# Substitutions in a minibinder against a BED-type domain-containing protein

The target, a BED-type domain-containing protein or possibly one domain of it: MPSMTTSKVSRWDQHGREHTVHVSKSGVQRTLRCATCGWQKKAQFLPWLKAEEHLAEEHQATVDPTDS

The starting design, a 79-residue minibinder: SIKKEMKDSFEKNGVSPKKDRRKIRRFFRRVIKGEDPDKAAIKLAKEVGVSPRKIDNIFSPFENKMSIEQMSALFDAIN

Predicted complex (target, then binder):
Amino acid sequence: MPSMTTSKVSRWDQHGREHTVHVSKSGVQRTLRCATCGWQKKAQFLPWLKAEEHLAEEHQATVDPTDS
Amino acid sequence: SIKKEMKDSFEKNGVSPKKDRRKIRRFFRRVIKGEDPDKAAIKLAKEVGVSPRKIDNIFSPFENKMSIEQMSALFDAIN
Repeated sequence: MPSMTTSKVSRWDQHGREHTVHVSKSGVQRTLRCATCGWQKKAQFLPWLKAEEHLAEEHQATVDPTDS
Repeated sequence: SIKKEMKDSFEKNGVSPKKDRRKIRRFFRRVIKGEDPDKAAIKLAKEVGVSPRKIDNIFSPFENKMSIEQMSALFDAIN
């Protein structure tokens, strides 16, 4: 069921610590939750950009080892 | 007013509600008809020549307040 998917966005800081924003979808809404600080946000589109921004700004976590 | 807030949000992010009106209305039609909102937003970014972060910045203040249909109606009222 596409409306029940859960996903996450992870980035690593310069000390090698992982920080993760979980993205949950229910119907048309997505809820983002940061596992590090408990930050939450609702989004209708582009949730990974909101997640990336939070991780960079609040946790200095910008490294994505899956980028080529 | 909320109309002015939306108009200002576009302009702050390098998108003109007047010059880019067709492209913005196409974005709303795509999402309302059921296209993946993320893909529609990326298409809008390409069509108007800005990064997807700018599109996110435009709409983010309204995502907690109104549906996509309500955003579309608000945009239509900006003329």

The site centred on a target loop made of Q44, F45 and L46. On one side lay the strand residues R30, K41, K42 and A43, and on the other a helix carrying P47, W48, L49, K50, E52 and E53. The binder met this surface mainly with its second, third and fourth helices.

Each candidate was made by substituting residues in the running best, initially the starting design. All structures and outcomes came from computed models and comparisons between them, and none was measured.

## Helix 4 and the target's loop and lysines

The first candidate carried S60D, and its predicted affinity for the target decreased. The binder's S60, on helix 4, had only grazed the target's K41 and K50. An aspartate might be expected to suit two lysines, but the candidate could not be placed reliably on the target, so the contacts did not explain the loss.

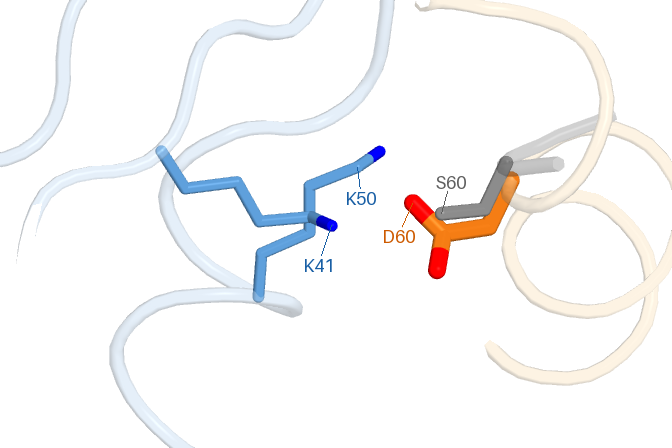
S60D beside the target's K41 and K50, with the old side chain gray, the new one orange and target residues blue, as in all the close-ups. In every panel, a dashed line is a polar contact in that particular model; a bond that most other predictions lack is treated as absent in the text.

A41G, R53M and E63K together left the binder's modelled hold far looser than that of the running best. The binder's A41 had rested on the target's L46, and its R53 had lain against L49 and paired with E52. Its E63 had packed along target residues A43 to F45, hydrogen-bonded to Q44 and formed a salt bridge with K50. No dependable complex emerged. A lysine facing the target's K50 probably brought repulsion, though any of the substitutions could have contributed.

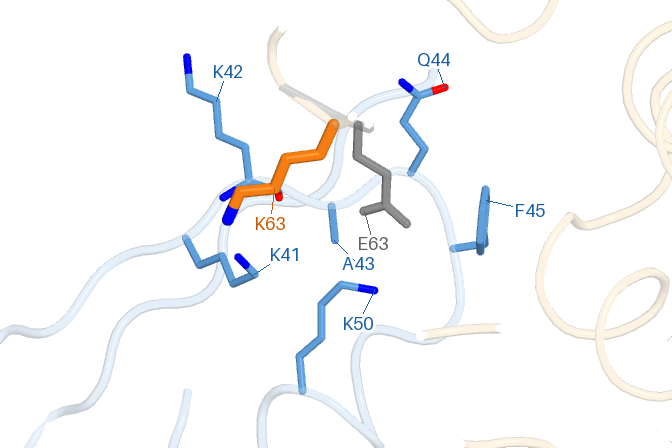
E63K, laid onto the earlier design's pose, near the target's A43, Q44, F45 and K50.

When the binder took on E63I alone, the result was a large predicted loss of binding. Isoleucine could supply neither the charge that had paired with the target's K50 nor a side-chain hydrogen bond to the backbone of Q44, and the binder found no clear seat. Nonpolar packing was apparently not enough here.

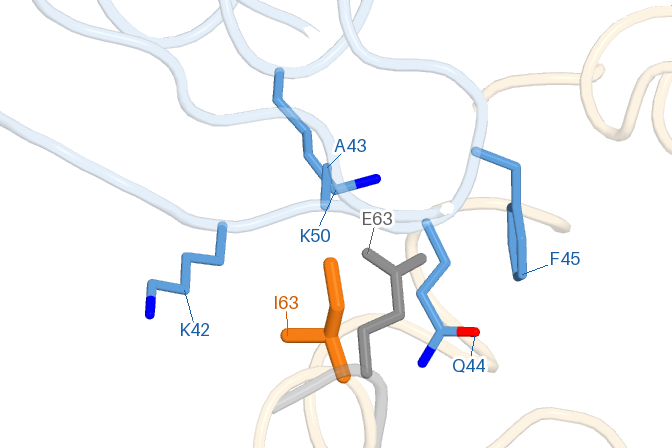
E63I, superimposed on the earlier design's pose, with the target's Q44, F45 and K50.

With D38Q, I42M and E63Q, computed affinity fell sharply. On helix 3, the binder's D38 had formed a salt bridge with the target's R30, hydrogen-bonded to the backbone of L46 and packed against L46 and W48, both of which the binder's I42 only brushed. Glutamine can still hydrogen-bond, so the loss of two negative charges was a plausible cause, but the new contacts were too uncertain to read.

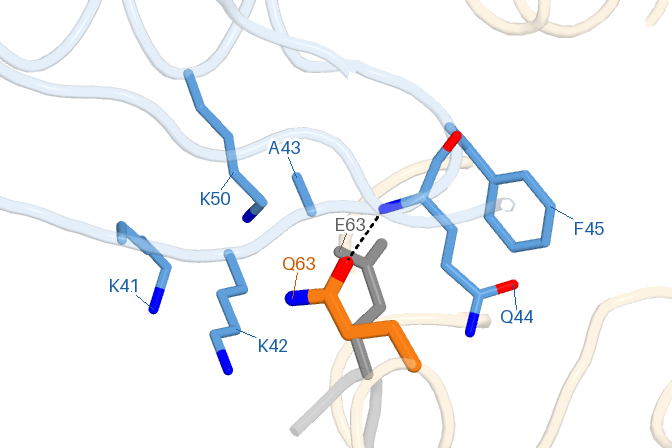
E63Q among the target's A43, Q44, F45 and K50.

The combination of D56P, F59D and I68F left the predicted hold much looser. The binder's D56 had packed against the target's L46, L49 and K50 and paired with that lysine. Its F59 had leaned on the target's F45, while its I68 skimmed Q44 and F45. The candidate had no settled placement. Proline may have disrupted helix 4, and aspartate would be a poor partner for the face of an aromatic ring.

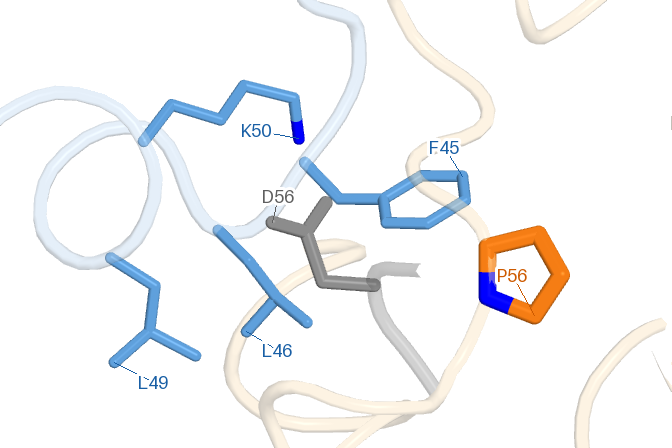
D56P, laid onto the earlier design's pose, by the target's L46, L49 and K50.

## The binder's aspartates around the target's L46

Taking on D38E, R53I and D56Q brought a large loss of modelled binding. The original side chains had formed salt bridges with the target's R30, E52 and K50, respectively. Two lost their charge, while the acid at binder position 38 grew by one carbon. Weaker charge pairing was a reasonable inference, although there was no trustworthy complex to confirm it.

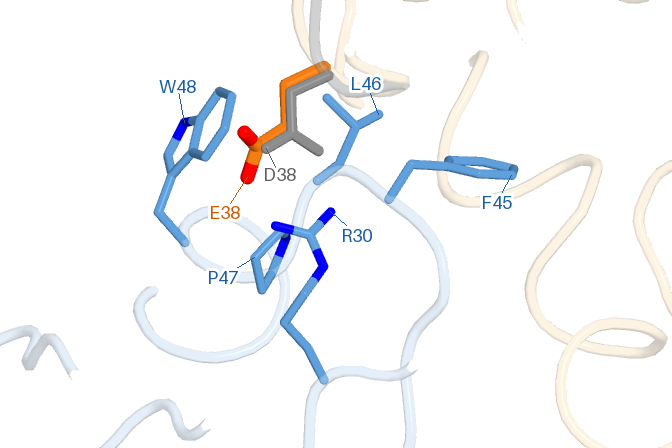
D38E, overlaid on the earlier design's pose, with the target's R30, L46 and W48.

In the candidate with K39I, D56S and S60D, expected affinity decreased. The binder's K39 had made no lasting contact with the target, whereas serine at position 56 gave up the charge that had paired with the target's K50. An acid added one helical turn away apparently did not compensate, and the binding geometry remained uncertain.

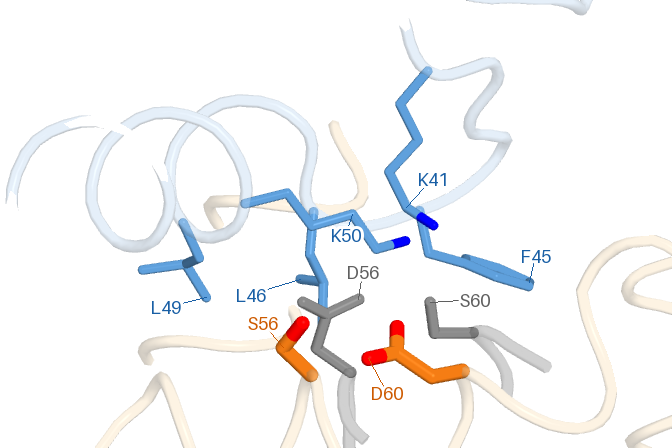
D56S and S60D near the target's K41, L46, L49 and K50.

D38G on its own loosened the predicted hold. Glycine left no side chain to reach the target's R30, bond to the backbone of L46 or lie against W48, and no reliable arrangement was found. The aspartate's contacts probably mattered, though glycine may also have made helix 3 less stable.

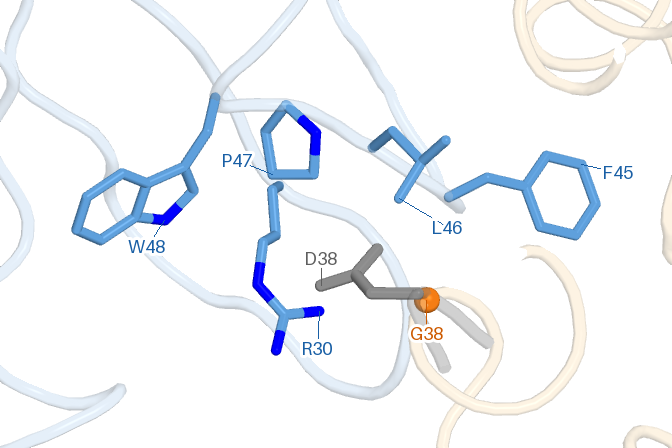
D38G opposite the target's R30, L46 and W48.

## The target's F45 and the charges facing helix 4

When the binder took on F27M, the result was an improvement in predicted binding. Methionine on helix 2 packed against the target's F45, as phenylalanine had. New packing appeared elsewhere, with the binder's A41, I42 and I68 meeting the target's F45, L46 and Q44, respectively. The slimmer side chain may have let the loop settle more closely against the binder. This candidate became the running best.

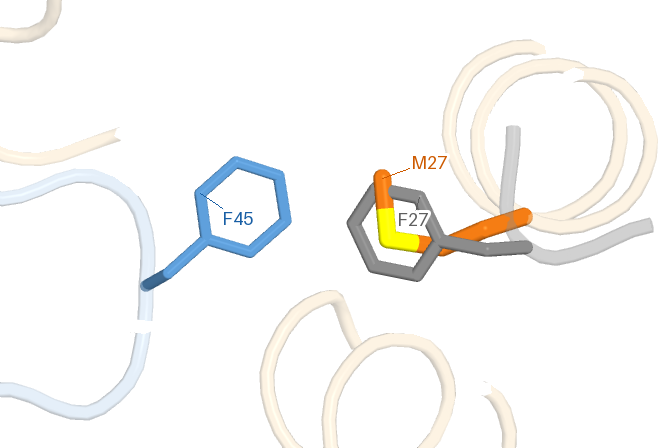
F27M against the target's F45.

With K43D, R53K and S60D, computed affinity increased. Binder position 43 made no consistent target contact before or after. Lysine at position 53 kept the packing against the target's L49, lost arginine's hydrogen bond to that residue's backbone, and switched the salt bridge from the target's E52 to its E53. The binder's new D60 paired with both K41 and K50 of the target.

Those bridges may have helped, yet S60D had fared worse alone in the starting design, so any benefit presumably depended on M27 or the accompanying changes. All three substitutions were carried forward.

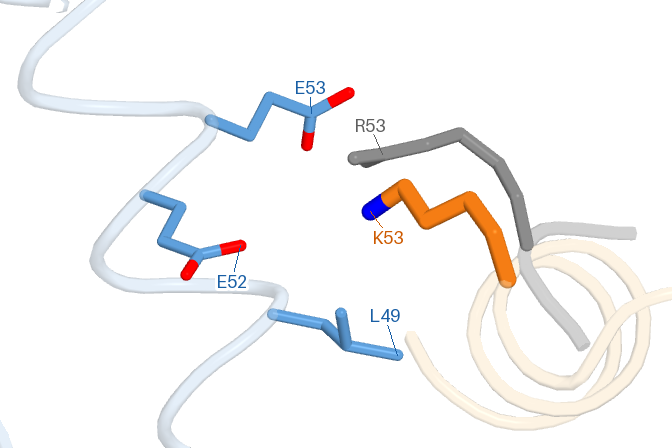
R53K alongside the target's L49, E52 and E53.

D60E, E63R and N64Q left the modelled hold far looser than that of the new running best. The binder's D60 and E63 had shared the target's K50, and E63 had hydrogen-bonded to the backbone of both Q44 and F45. The binder's N64 had made only glancing contact with the target's K42. Arginine probably repelled the lysine, and the longer acid at position 60 may have fitted less well, but no convincing complex was available to show either effect.

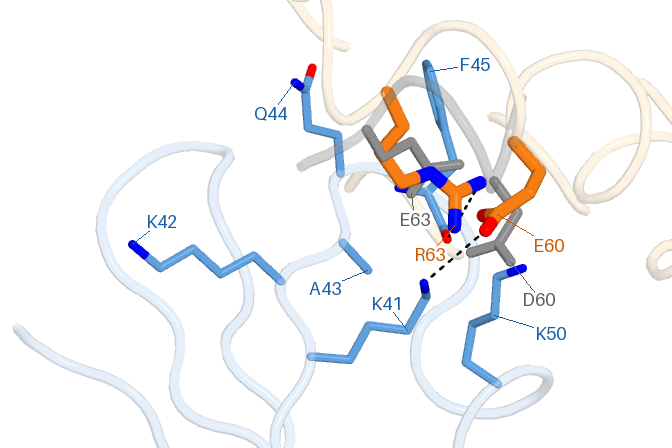
E63R and D60E with the target's K41, Q44, F45 and K50.

Adopting M27V, K39V and S67N improved predicted binding. The binder's V27 still met the target's F45, and its V31 now joined in, although its I68 lost packing and a backbone hydrogen bond with the target's Q44. Binder position 39 still lacked a regular partner, and position 67 still only grazed Q44. The smaller residue at 27 may have made room for the target's ring to reach V31, but it was not tested alone. All three substitutions entered the running best.

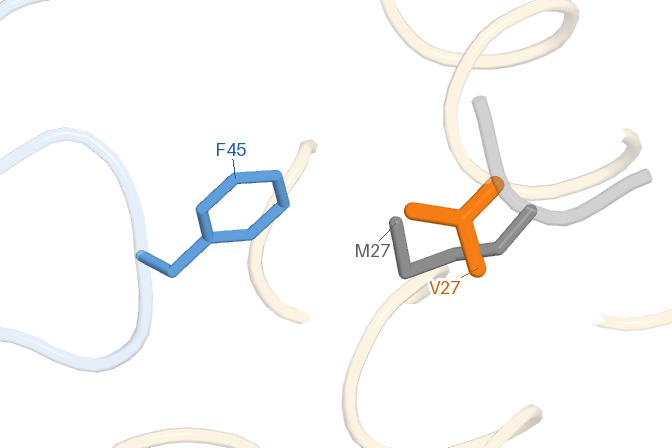
M27V next to the target's F45.

## Helices 3 and 4 on either side of the loop

With S9N, V27F and D38E, expected affinity dropped steeply. Binder position 9 stayed out of the interface, and the restored F27 still touched the target's F45. The binder's E38 kept packing against the target's L46 and made a hydrogen bond from its backbone to that of F45. However, it lost the salt bridge to R30, the bond to the L46 backbone and the contact with W48.

The changes spread further. The binder's A41 and I42 lost their packing against the target's F45 and L46, respectively, which its M71 and I55 now touched. Its E63 lost the bond to the F45 backbone, and its D56 came near the like-charged E53 of the target. The longer acid, the bulkier ring or both may have shifted the binder on the site.

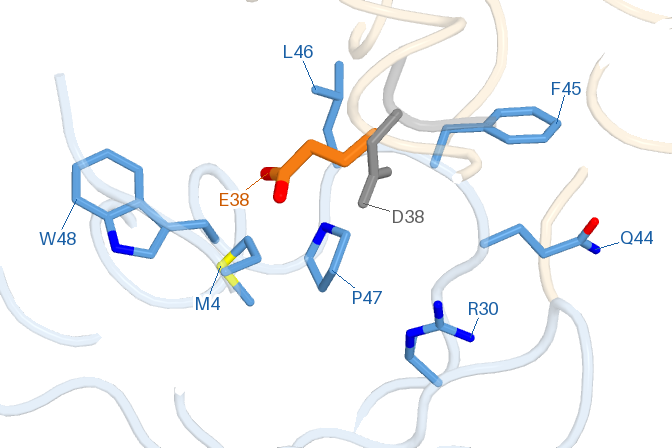
D38E among the target's R30, F45, L46 and W48.

D38E, D60E and E63A together made the predicted hold much looser. The binder's aspartates had paired with the target's R30, K41 and K50, and both were lengthened, while alanine removed the acid that had linked the target's loop backbone with K50. The model gave no firm orientation. Losing E63 could have been enough, given the earlier isoleucine result, so this candidate did not isolate the effect of acid length.

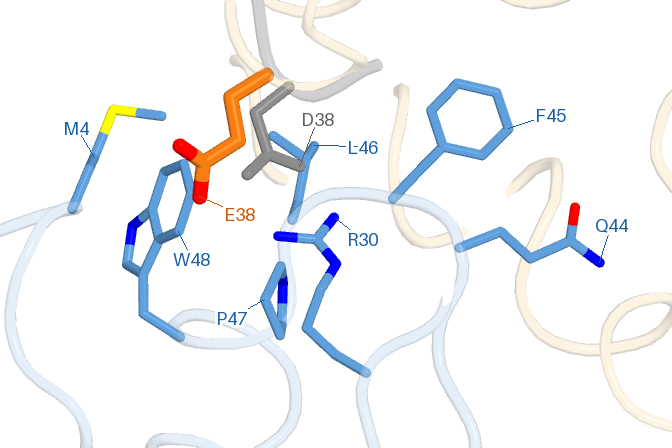
D38E, placed on the earlier design's pose, near the target's R30, L46 and W48.

When the binder took on D38Y, I42L and K53R, the result was a large computed loss of binding. Its D38 and I42 had both packed against the target's L46 and W48, and its K53 had paired with the target's E53. The new contacts could not be established. Arginine had been accommodated at position 53 before, so a likelier cause was the bulky, neutral tyrosine, which could not form a salt bridge with the target's R30.

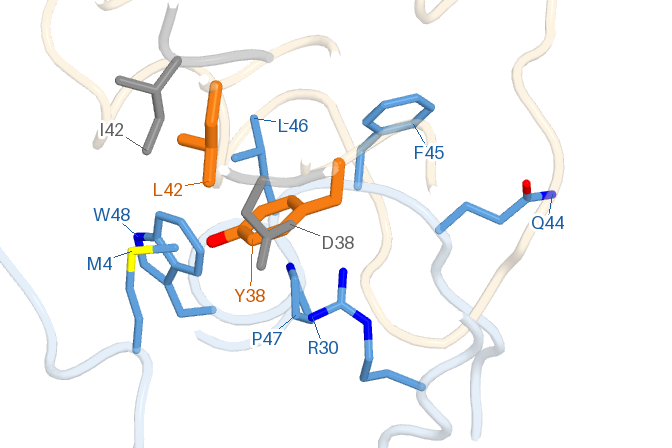
D38Y and I42L, laid onto the earlier design's pose, with the target's R30, L46 and W48.

In the candidate with K53E, D60E and I68V, predicted affinity decreased greatly. Glutamate replaced the binder lysine that had paired with the target's E53, probably turning attraction into repulsion. The acid facing the target's K41 and K50 grew longer, and the binder's I68, which had rested on the target's F45, was shortened. The binder's placement was unresolved, and the effects could not be separated.

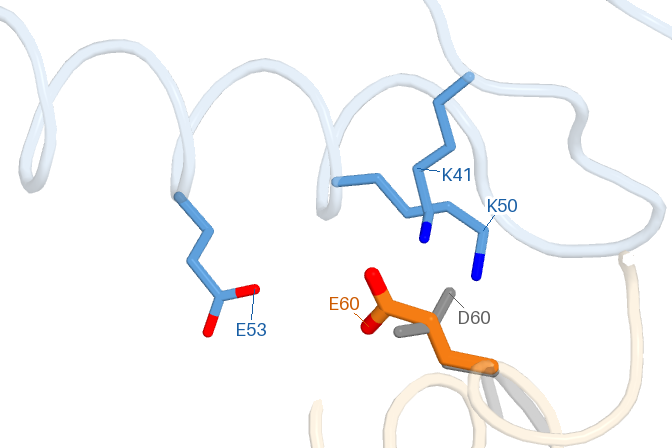
D60E, superimposed on the earlier design's pose, by the target's K41, K50 and E53.

## The whole interface

The overall best design carried F27V, K39V, K43D, R53K, S60D and S67N. It was predicted to bind far better than the starting design, through a confidently modelled interface.

Its sequence: SIKKEMKDSFEKNGVSPKKDRRKIRRVFRRVIKGEDPDVAAIDLAKEVGVSPKKIDNIFDPFENKMNIEQMSALFDAIN

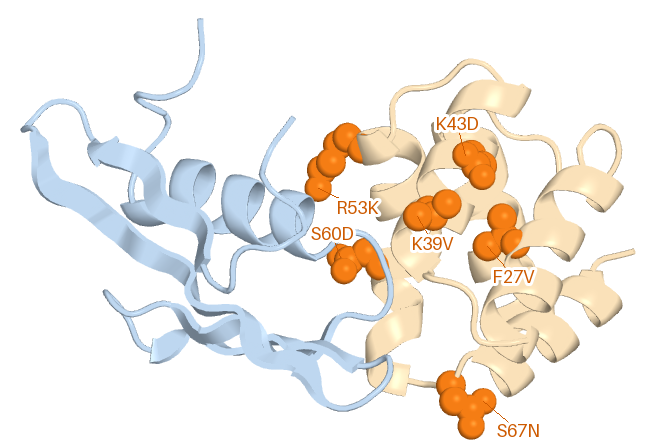
The whole final complex, with the target pale blue, the binder pale orange and the side chains that differ from the start as orange spheres.

The predictions favored a nonpolar cradle for the target's loop. The binder's V27, V31, P37, A41, F59 and I68 surrounded the target's F45, while its A41 and I42 covered L46, with I42 also reaching W48. Position 27 fared better with a hydrophobic side chain smaller than phenylalanine.

Around that cradle, they favored matched charges: binder D38 for the target's R30 and the L46 backbone, binder E63 for the loop backbone and K50, and binder D56 for K50 as well. A basic residue at binder position 53 suited the glutamates of the target's helix. Aspartate at binder position 60 bridged the target's K41 and K50, but was part of a gain only alongside other changes.

The predictions argued against replacing the binder's D38 or E63, each of which lost ground when changed alone. On the weaker evidence of combined substitutions, they also disfavored lengthening D38 or D60 to glutamate, giving up the charge at position 53 or 56, putting proline in helix 4 and placing an acid against the target's F45.